Interviewer: The target is the nuclease SbcCD subunit D C-terminal domain-containing protein from Roseburia inulinivorans: MKPSYVRNLNDSDITTYDEAVRLVIERENIDTAKRNIIVSHQFYTAAGREPETSDSEIRMVGGIENVDTAVLEPFDYAALGHIHRKQKIGRVQNRYCGTPLQYSVSEAGDEKTVTMVELLEKGSEPHITELPLTPMRRVRKMIGHLDGILNAAAEDNCHDYVSITLTDEVEAYQPKEKLEQVYDHILEIKNRQ

The starting minibinder has 63 residues: SKLRLLVLFSEVDLGNFSVDGDTVVPDNDDDSLRLIIISEDGDFSVDIRKDDDDILIITITDS

A model of the two together, with the target as the first chain:
């Protein structure tokens, strides 16, 4: 399968992602007196070193997708996607920011972050800060007696999406109405049988 | 001038983010580029050139 830029160029002699990306960048004639940022969804290698991958990434056979990081040298920062784990590749300016959520078991234990980049004057190394992701609303499962689940509601958790399993031996009076008074986003209410 | 970029890539748009201290959380809801550029000490403009959905080149001009 040819890279998308090769398809857009129509009948080019270009057969690799490296050749295609290099030509795209050369065609843009970027003004290196200014600060330039590239955003690219490619599989980059630095002097033959591949990035760390997870089980969720799909690879092409034979390495045709590999792009040498040398094409990124004119840029003050390269914001890279395609690889799910945050990491630099080669130099500090070339960085995979990582995905916001874990997609596979091989990503277990990975810290998911937003990358904050401070670009300084031309020629200075950027400063990189990883900011942890905290979801605004969580999805939670709660299992227990109705009274316990009602008493667990607080301002910092009552807006979460909740799946509730009630374990009471005798069904309480109007459990759904009571739960809806304290939890905003009830996905389901079940009784353990 | 000093610029702050907030960079998030996702193959899947799976949630919201929060503002925490001096951090700005992206508000994009698709699974493509999420890049927010903030200047703390000056005006700037950007020229954006896109070559398909795989490559985007951003040139910053300080005012």
């Amino acid at each position: 399968m040819k890279p998308s830029y090769v398809r857009n160029l129509n009948d080019s002699d270009i057969t690799t992602y490296d050749e295609a990306v290099r030509l795209v960048i050369e065609r843009e004639n970027i003004d290196t007196a200014k600060r330039n940022i590239i955003v690219s969804h490619q599989f980059y290698t630095a002097a033959g070193r591949e990035p760390e991958t997870s089980d969720s990434e799909i690879r092409m056979v034979g390495g045709i997708e590999n792009v040498d990081t040398a094409v990124l040298e004119p840029f003050d920062y390269a914001a890279l996607g395609h690889i799910h784990r945050k990491q630099k590749i080669g130099r500090v300016q070339n960085r995979y920011c990582g995905t916001p959520l874990q997609y596979s078991v091989s990503e277990a234990g990975d810290e998911k972050t937003v990358t904050m980049v401070e670009l300084l004057e031309k020629g200075s190394e950027p400063h990189i800060t990883e900011l942890p992701l905290t979801p605004m609303r969580r999805v939670r499962k709660m299992i227990g007696h109705l009274d316990g689940i009602l008493n667990a509601a607080a301002e910092d958790n009552c807006h979460d999406y909740v799946s509730i399993t009630l374990t009471d031996e005798v069904e309480a009076y109007q459990p759904k109405e009571k739960l809806e008074q304290v939890y905003d986003h009830i996905l389901e209410i079940k009784n353990r049988q | 001038s000093k610029l702050r970029l907030l960079v998030l890539f996702s193959e899947v748009d799976l949630g919201n983010f929060s503002v925490d201290g001096d951090t700005v959380v992206p508000d994009n809801d698709d699974d493509s580029l999420r890049l927010i550029i903030i200047s703390e000490d000056g005006d700037f403009s950007v020229d954006i050139r896109k070559d398909d959905d795989d490559i985007l080149i951003i040139t910053i001009t300080d005012s």

Where does it sit?

Designer: All structures and binding changes here come from computation, not measurement. The binder's first strand pairs with the target backbone from Thr115 to Leu119, and its sixth runs along target Arg35 to His41.

Interviewer: What do the binder substitutions L8A and L14K do?

Designer: Predicted binding is about the same, so the start remains the running best. Binder Leu8 touches target Pro100, whereas alanine touches target Val114. Binder position 14 has no stable contact either way.

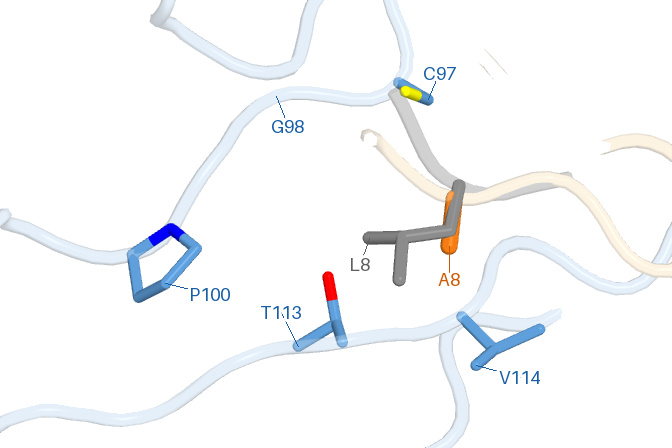
L8A near target Pro100 and Val114, with the old side chain gray, the new one orange and target residues blue. Throughout, dashed lines are the polar contacts of just the one model drawn; the text counts only contacts that most of the models share.

Interviewer: And R4K with E11D?

Designer: They are expected neither to help nor to hurt, and aren't kept. Lysine gives up binder Arg4's salt bridge to target Glu118, and the shorter aspartate loses target His84. Those contacts seem dispensable in this pose.

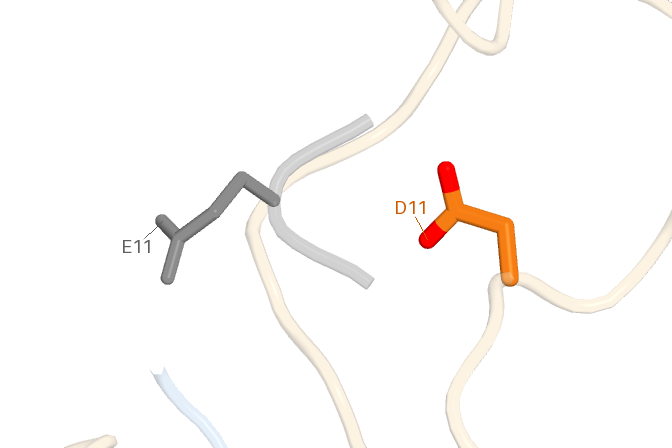
E11D, with the old binder overlaid on the new pose and no target residue close enough to draw.

Interviewer: What about F9Y and D54S?

Designer: The modelled interaction is about as strong, so the start stays. Tyrosine leaves target Val39 and Leu80 and hydrogen-bonds to the target's His82 backbone. Binder Ser54 keeps the backbone pairing with target His41. Gains and losses may cancel.

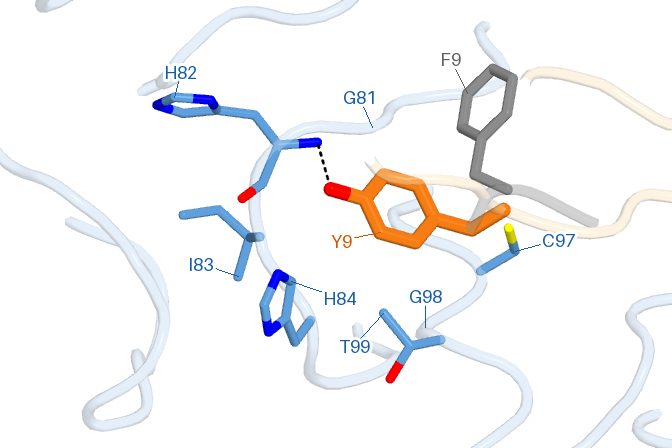
F9Y beside target Gly81, His82, His84 and Cys97.

Interviewer: E11L with T23S?

Designer: The pair is computed to be roughly neutral and is dropped. Binder Leu11 loses target His84, while binder Ser23 reaches target Ser104.

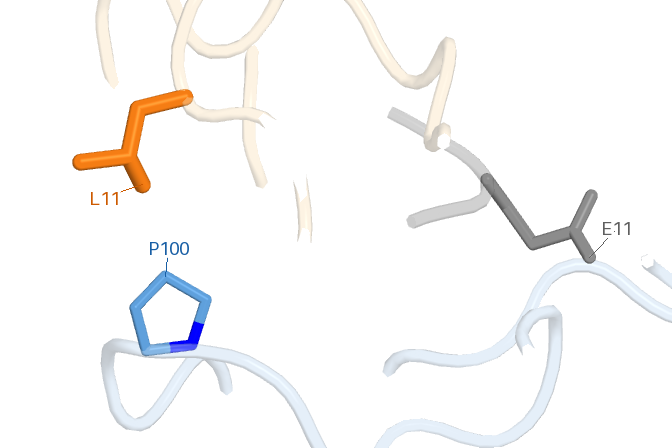
E11L near target Pro100, with the old binder overlaid on the new pose.

Interviewer: How about F9G with T23S?

Designer: This design is predicted to bind better and becomes the running best. Glycine removes the ring that lay against target Val39, His41 and Leu80, and the pose shifts. Neither new residue holds a contact, so their contacts don't explain the gain. A more flexible loop may let the binder settle differently.

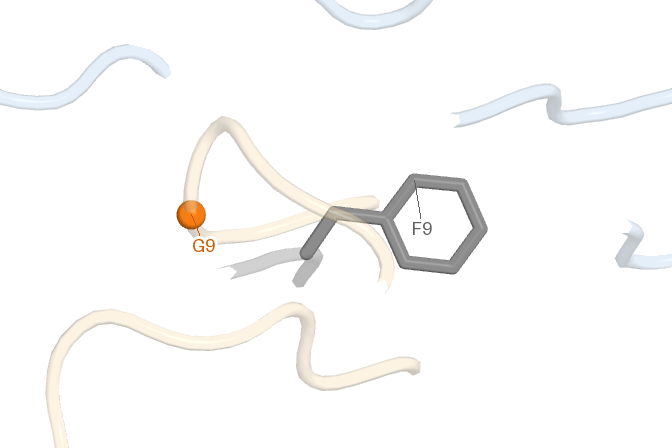
F9G, with the old binder overlaid on the new pose and no target residue close enough to draw.

Interviewer: What happens with L5W and I55L?

Designer: The modelled interaction gets much weaker, and both are discarded. Binder Leu5 rests against target Ile37 and Val117, pairing with the latter's backbone. Tryptophan loses that pairing and only grazes the target, perhaps because it is too bulky. Binder position 55 also changes partners and the pose moves, so the blame may be shared.

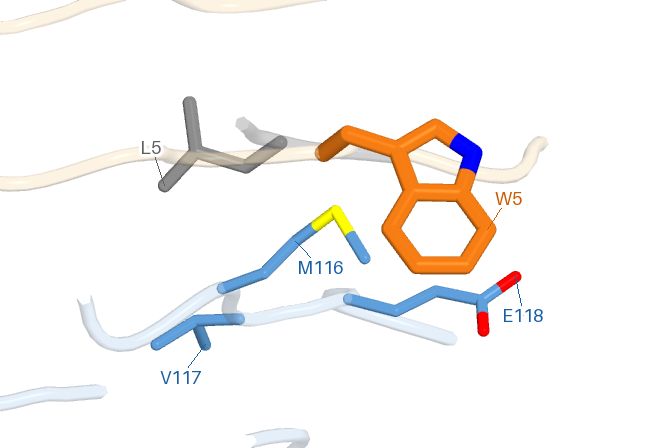
L5W near target Met116, Val117 and Glu118, with the old binder overlaid on the new pose.

Interviewer: And V7I with I38E?

Designer: They are expected to help, and both join the running best. Binder Ile7 keeps its backbone bond to target Thr115 and, being a carbon longer, reaches target Tyr77. Binder Glu38 hydrogen-bonds to target Ser163 where isoleucine had no lasting contact, despite the like charge of target Glu188 nearby. Binder Arg4 gains a salt bridge to that glutamate. Either substitution could be responsible.

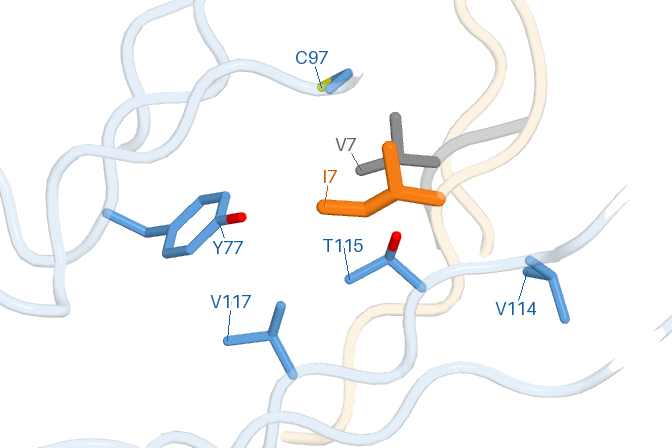
V7I among target Tyr77, Thr115 and Val117.

Interviewer: What do L3V and S10D give?

Designer: They are computed to be unfavorable and are left out. Binder Val3 retains target Leu119 but loses target Arg35. Binder position 10 moves from target Pro100 and Tyr103 toward His84 and Gly98, and salt bridges to target Glu188 and Lys141 disappear elsewhere.

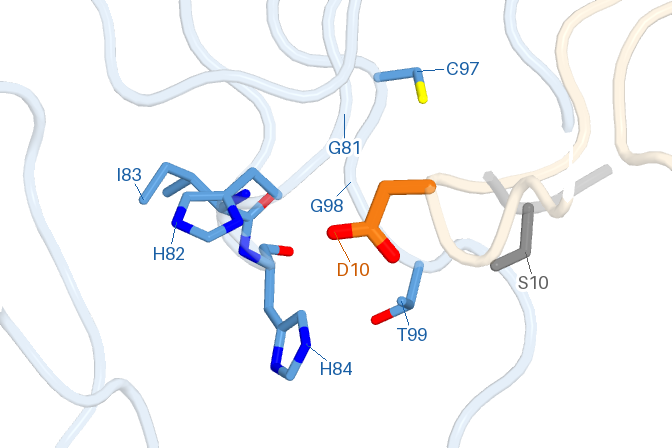
S10D beside target His84, Gly98 and Thr99.

Interviewer: L3V with L33P?

Designer: It is predicted to bind worse than the running best, which stands. This time valine keeps target Arg35 but loses side-chain contact with target Leu119. Proline gives up binder Leu33's contact with target Val39, so reduced hydrophobic packing is a plausible cause.

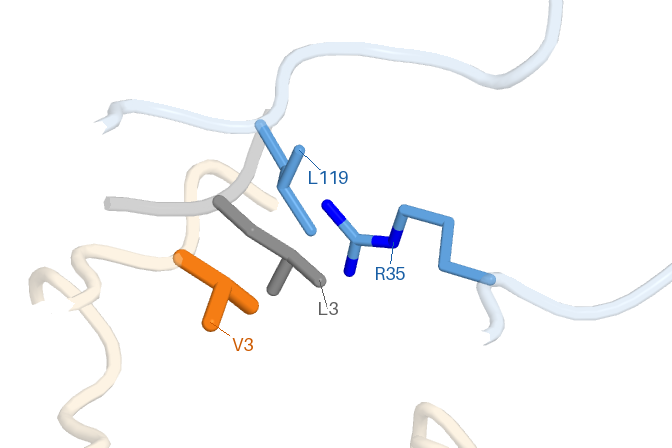
L3V with target Arg35 and Leu119.

Interviewer: How do L33I and E38A fare?

Designer: They are expected to hurt badly, so neither stays. Isoleucine branches closer to the backbone than leucine and only brushes target Val39. Alanine cannot make the hydrogen bond to target Ser163, and binder Arg4 loses its bridge to target Glu188.

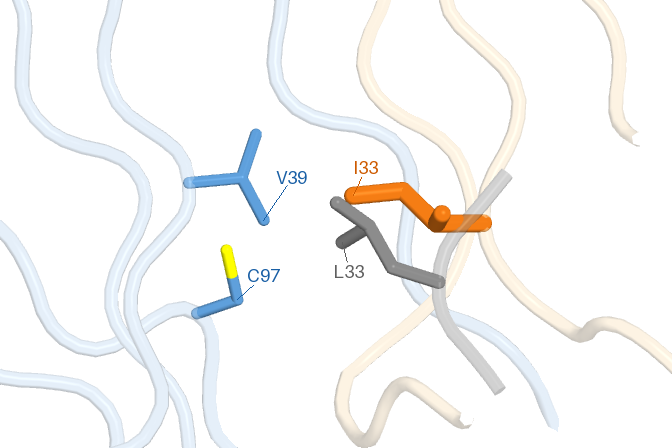
L33I near target Val39 and Cys97.

Interviewer: And L3V with D53H?

Designer: The modelled interaction gets far weaker, leaving the running best unchanged. Valine loses target Arg35. Histidine meets target Met1, Tyr5 and Leu9, where aspartate hardly touched anything, but the links to target Ser163 and Lys141 break. New local contacts need not mean a better interface.

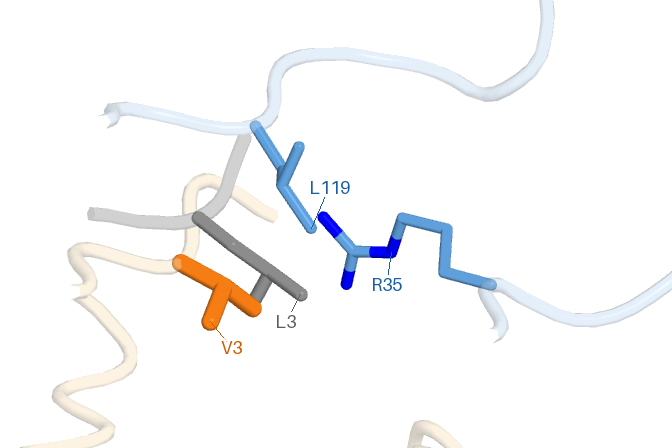
L3V beside target Arg35 and Leu119.

Interviewer: What about L3V with E11L?

Designer: That design is predicted to bind much worse and is set aside. Valine loses its packing against target Leu119. In the running best, binder Glu11 hydrogen-bonds to target His41 and Gly81, which leucine merely skims. E11L was part of a neutral pair earlier, so its cost may depend on the pose, though L3V clouds the comparison.

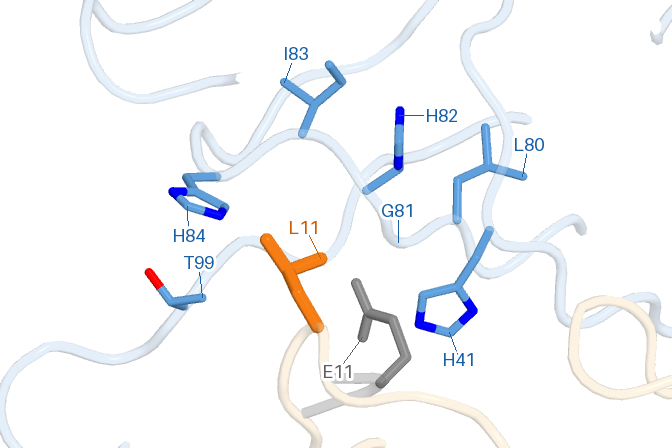
E11L near target His41, Leu80 and Gly81.

Interviewer: E38V and D54P?

Designer: They are computed to be strongly unfavorable and aren't carried forward. Valine touches target Glu188 but loses the bond to target Ser163. Binder Asp54's backbone pairing with target His41 also goes, possibly because proline lacks an amide hydrogen and constrains the loop.

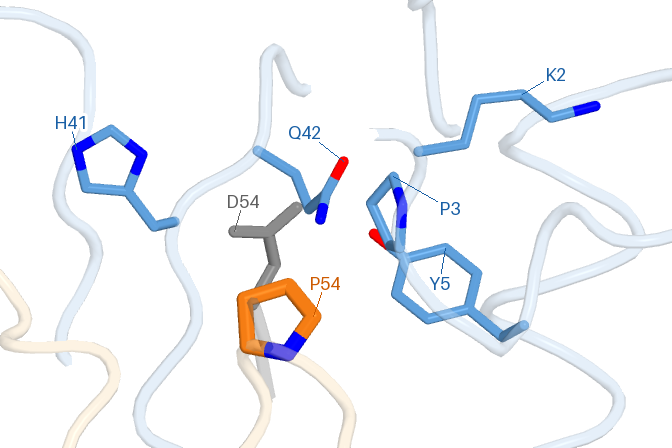
D54P near target Lys2, His41 and Gln42.

Interviewer: What comes of L6F and D30N?

Designer: The modelled interaction gets stronger, making this the running best. Binder Leu6 touched only target Met116, while phenylalanine also reaches target Val114 and Leu187. Binder position 30 has no stable contact before or after. The broader ring covering a hydrophobic patch is the likelier cause, although it isn't tested alone.

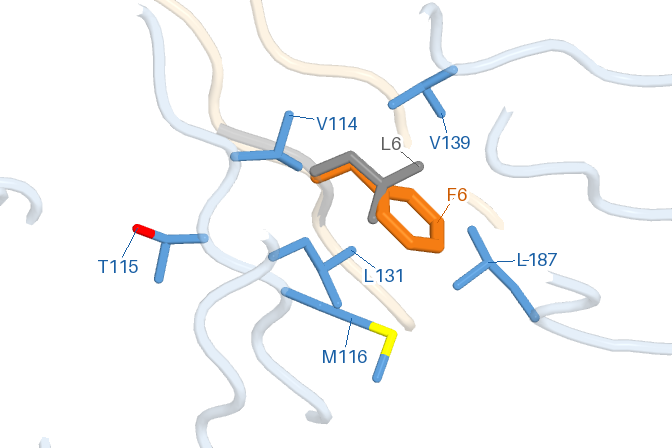
L6F among target Val114, Met116 and Leu187.

Interviewer: And L8W with E38W?

Designer: Predicted binding hardly changes, so the running best stays. Binder Trp8 keeps target Val114 and adds Val139. Binder Trp38 trades target Lys141 and Ser163 for packing and a hydrogen bond with target Glu188. There appears to be room for both rings.

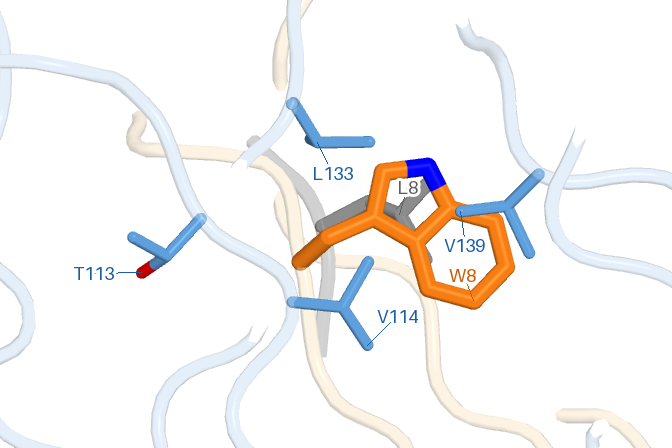
L8W near target Val114 and Val139.

Interviewer: Which design is best overall?

Designer: The one carrying L6F, V7I, F9G, T23S, D30N and I38E. It is predicted to bind far better than the start, with a confidently modelled interface. Its sequence is: SKLRLFILGSEVDLGNFSVDGDSVVPDNDNDSLRLIIESEDGDFSVDIRKDDDDILIITITDS

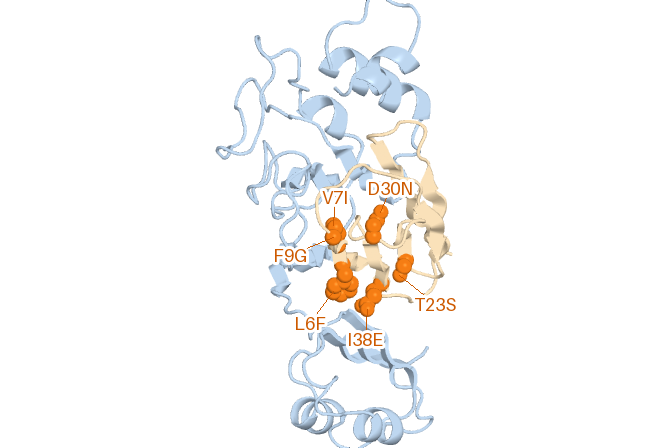
The final complex, with the target pale blue, the binder pale orange and side chains that differ from the start as orange spheres.

Interviewer: So what does this target want from a binder?

Designer: The predictions favor backbone pairing along the binder's first and sixth strands, supported by hydrophobic side chains. On the first, that means leucine at positions 3 and 5, phenylalanine at 6 and isoleucine at 7. On the sixth, binder Ile55, Leu56, Ile57 and Ile60 cover target residues including Ile37, Ile38, Val39 and Phe75.

Around that core, they favor binder Leu33 against target Val39, glycine at binder position 9, and a hydrogen-bonding side chain at 38. Binder Arg4, Asp22 and Arg49 supply opposite charges for target Glu188, Lys141 and Glu28, respectively.

They disfavor valine at binder position 3, since every design carrying it is predicted to bind worse. Tryptophan at 5, proline at 54, proline or isoleucine at 33, alanine or valine at 38, and leucine at 11 in the shifted pose also look best avoided. Because the substitutions come in pairs, each of these preferences remains an inference.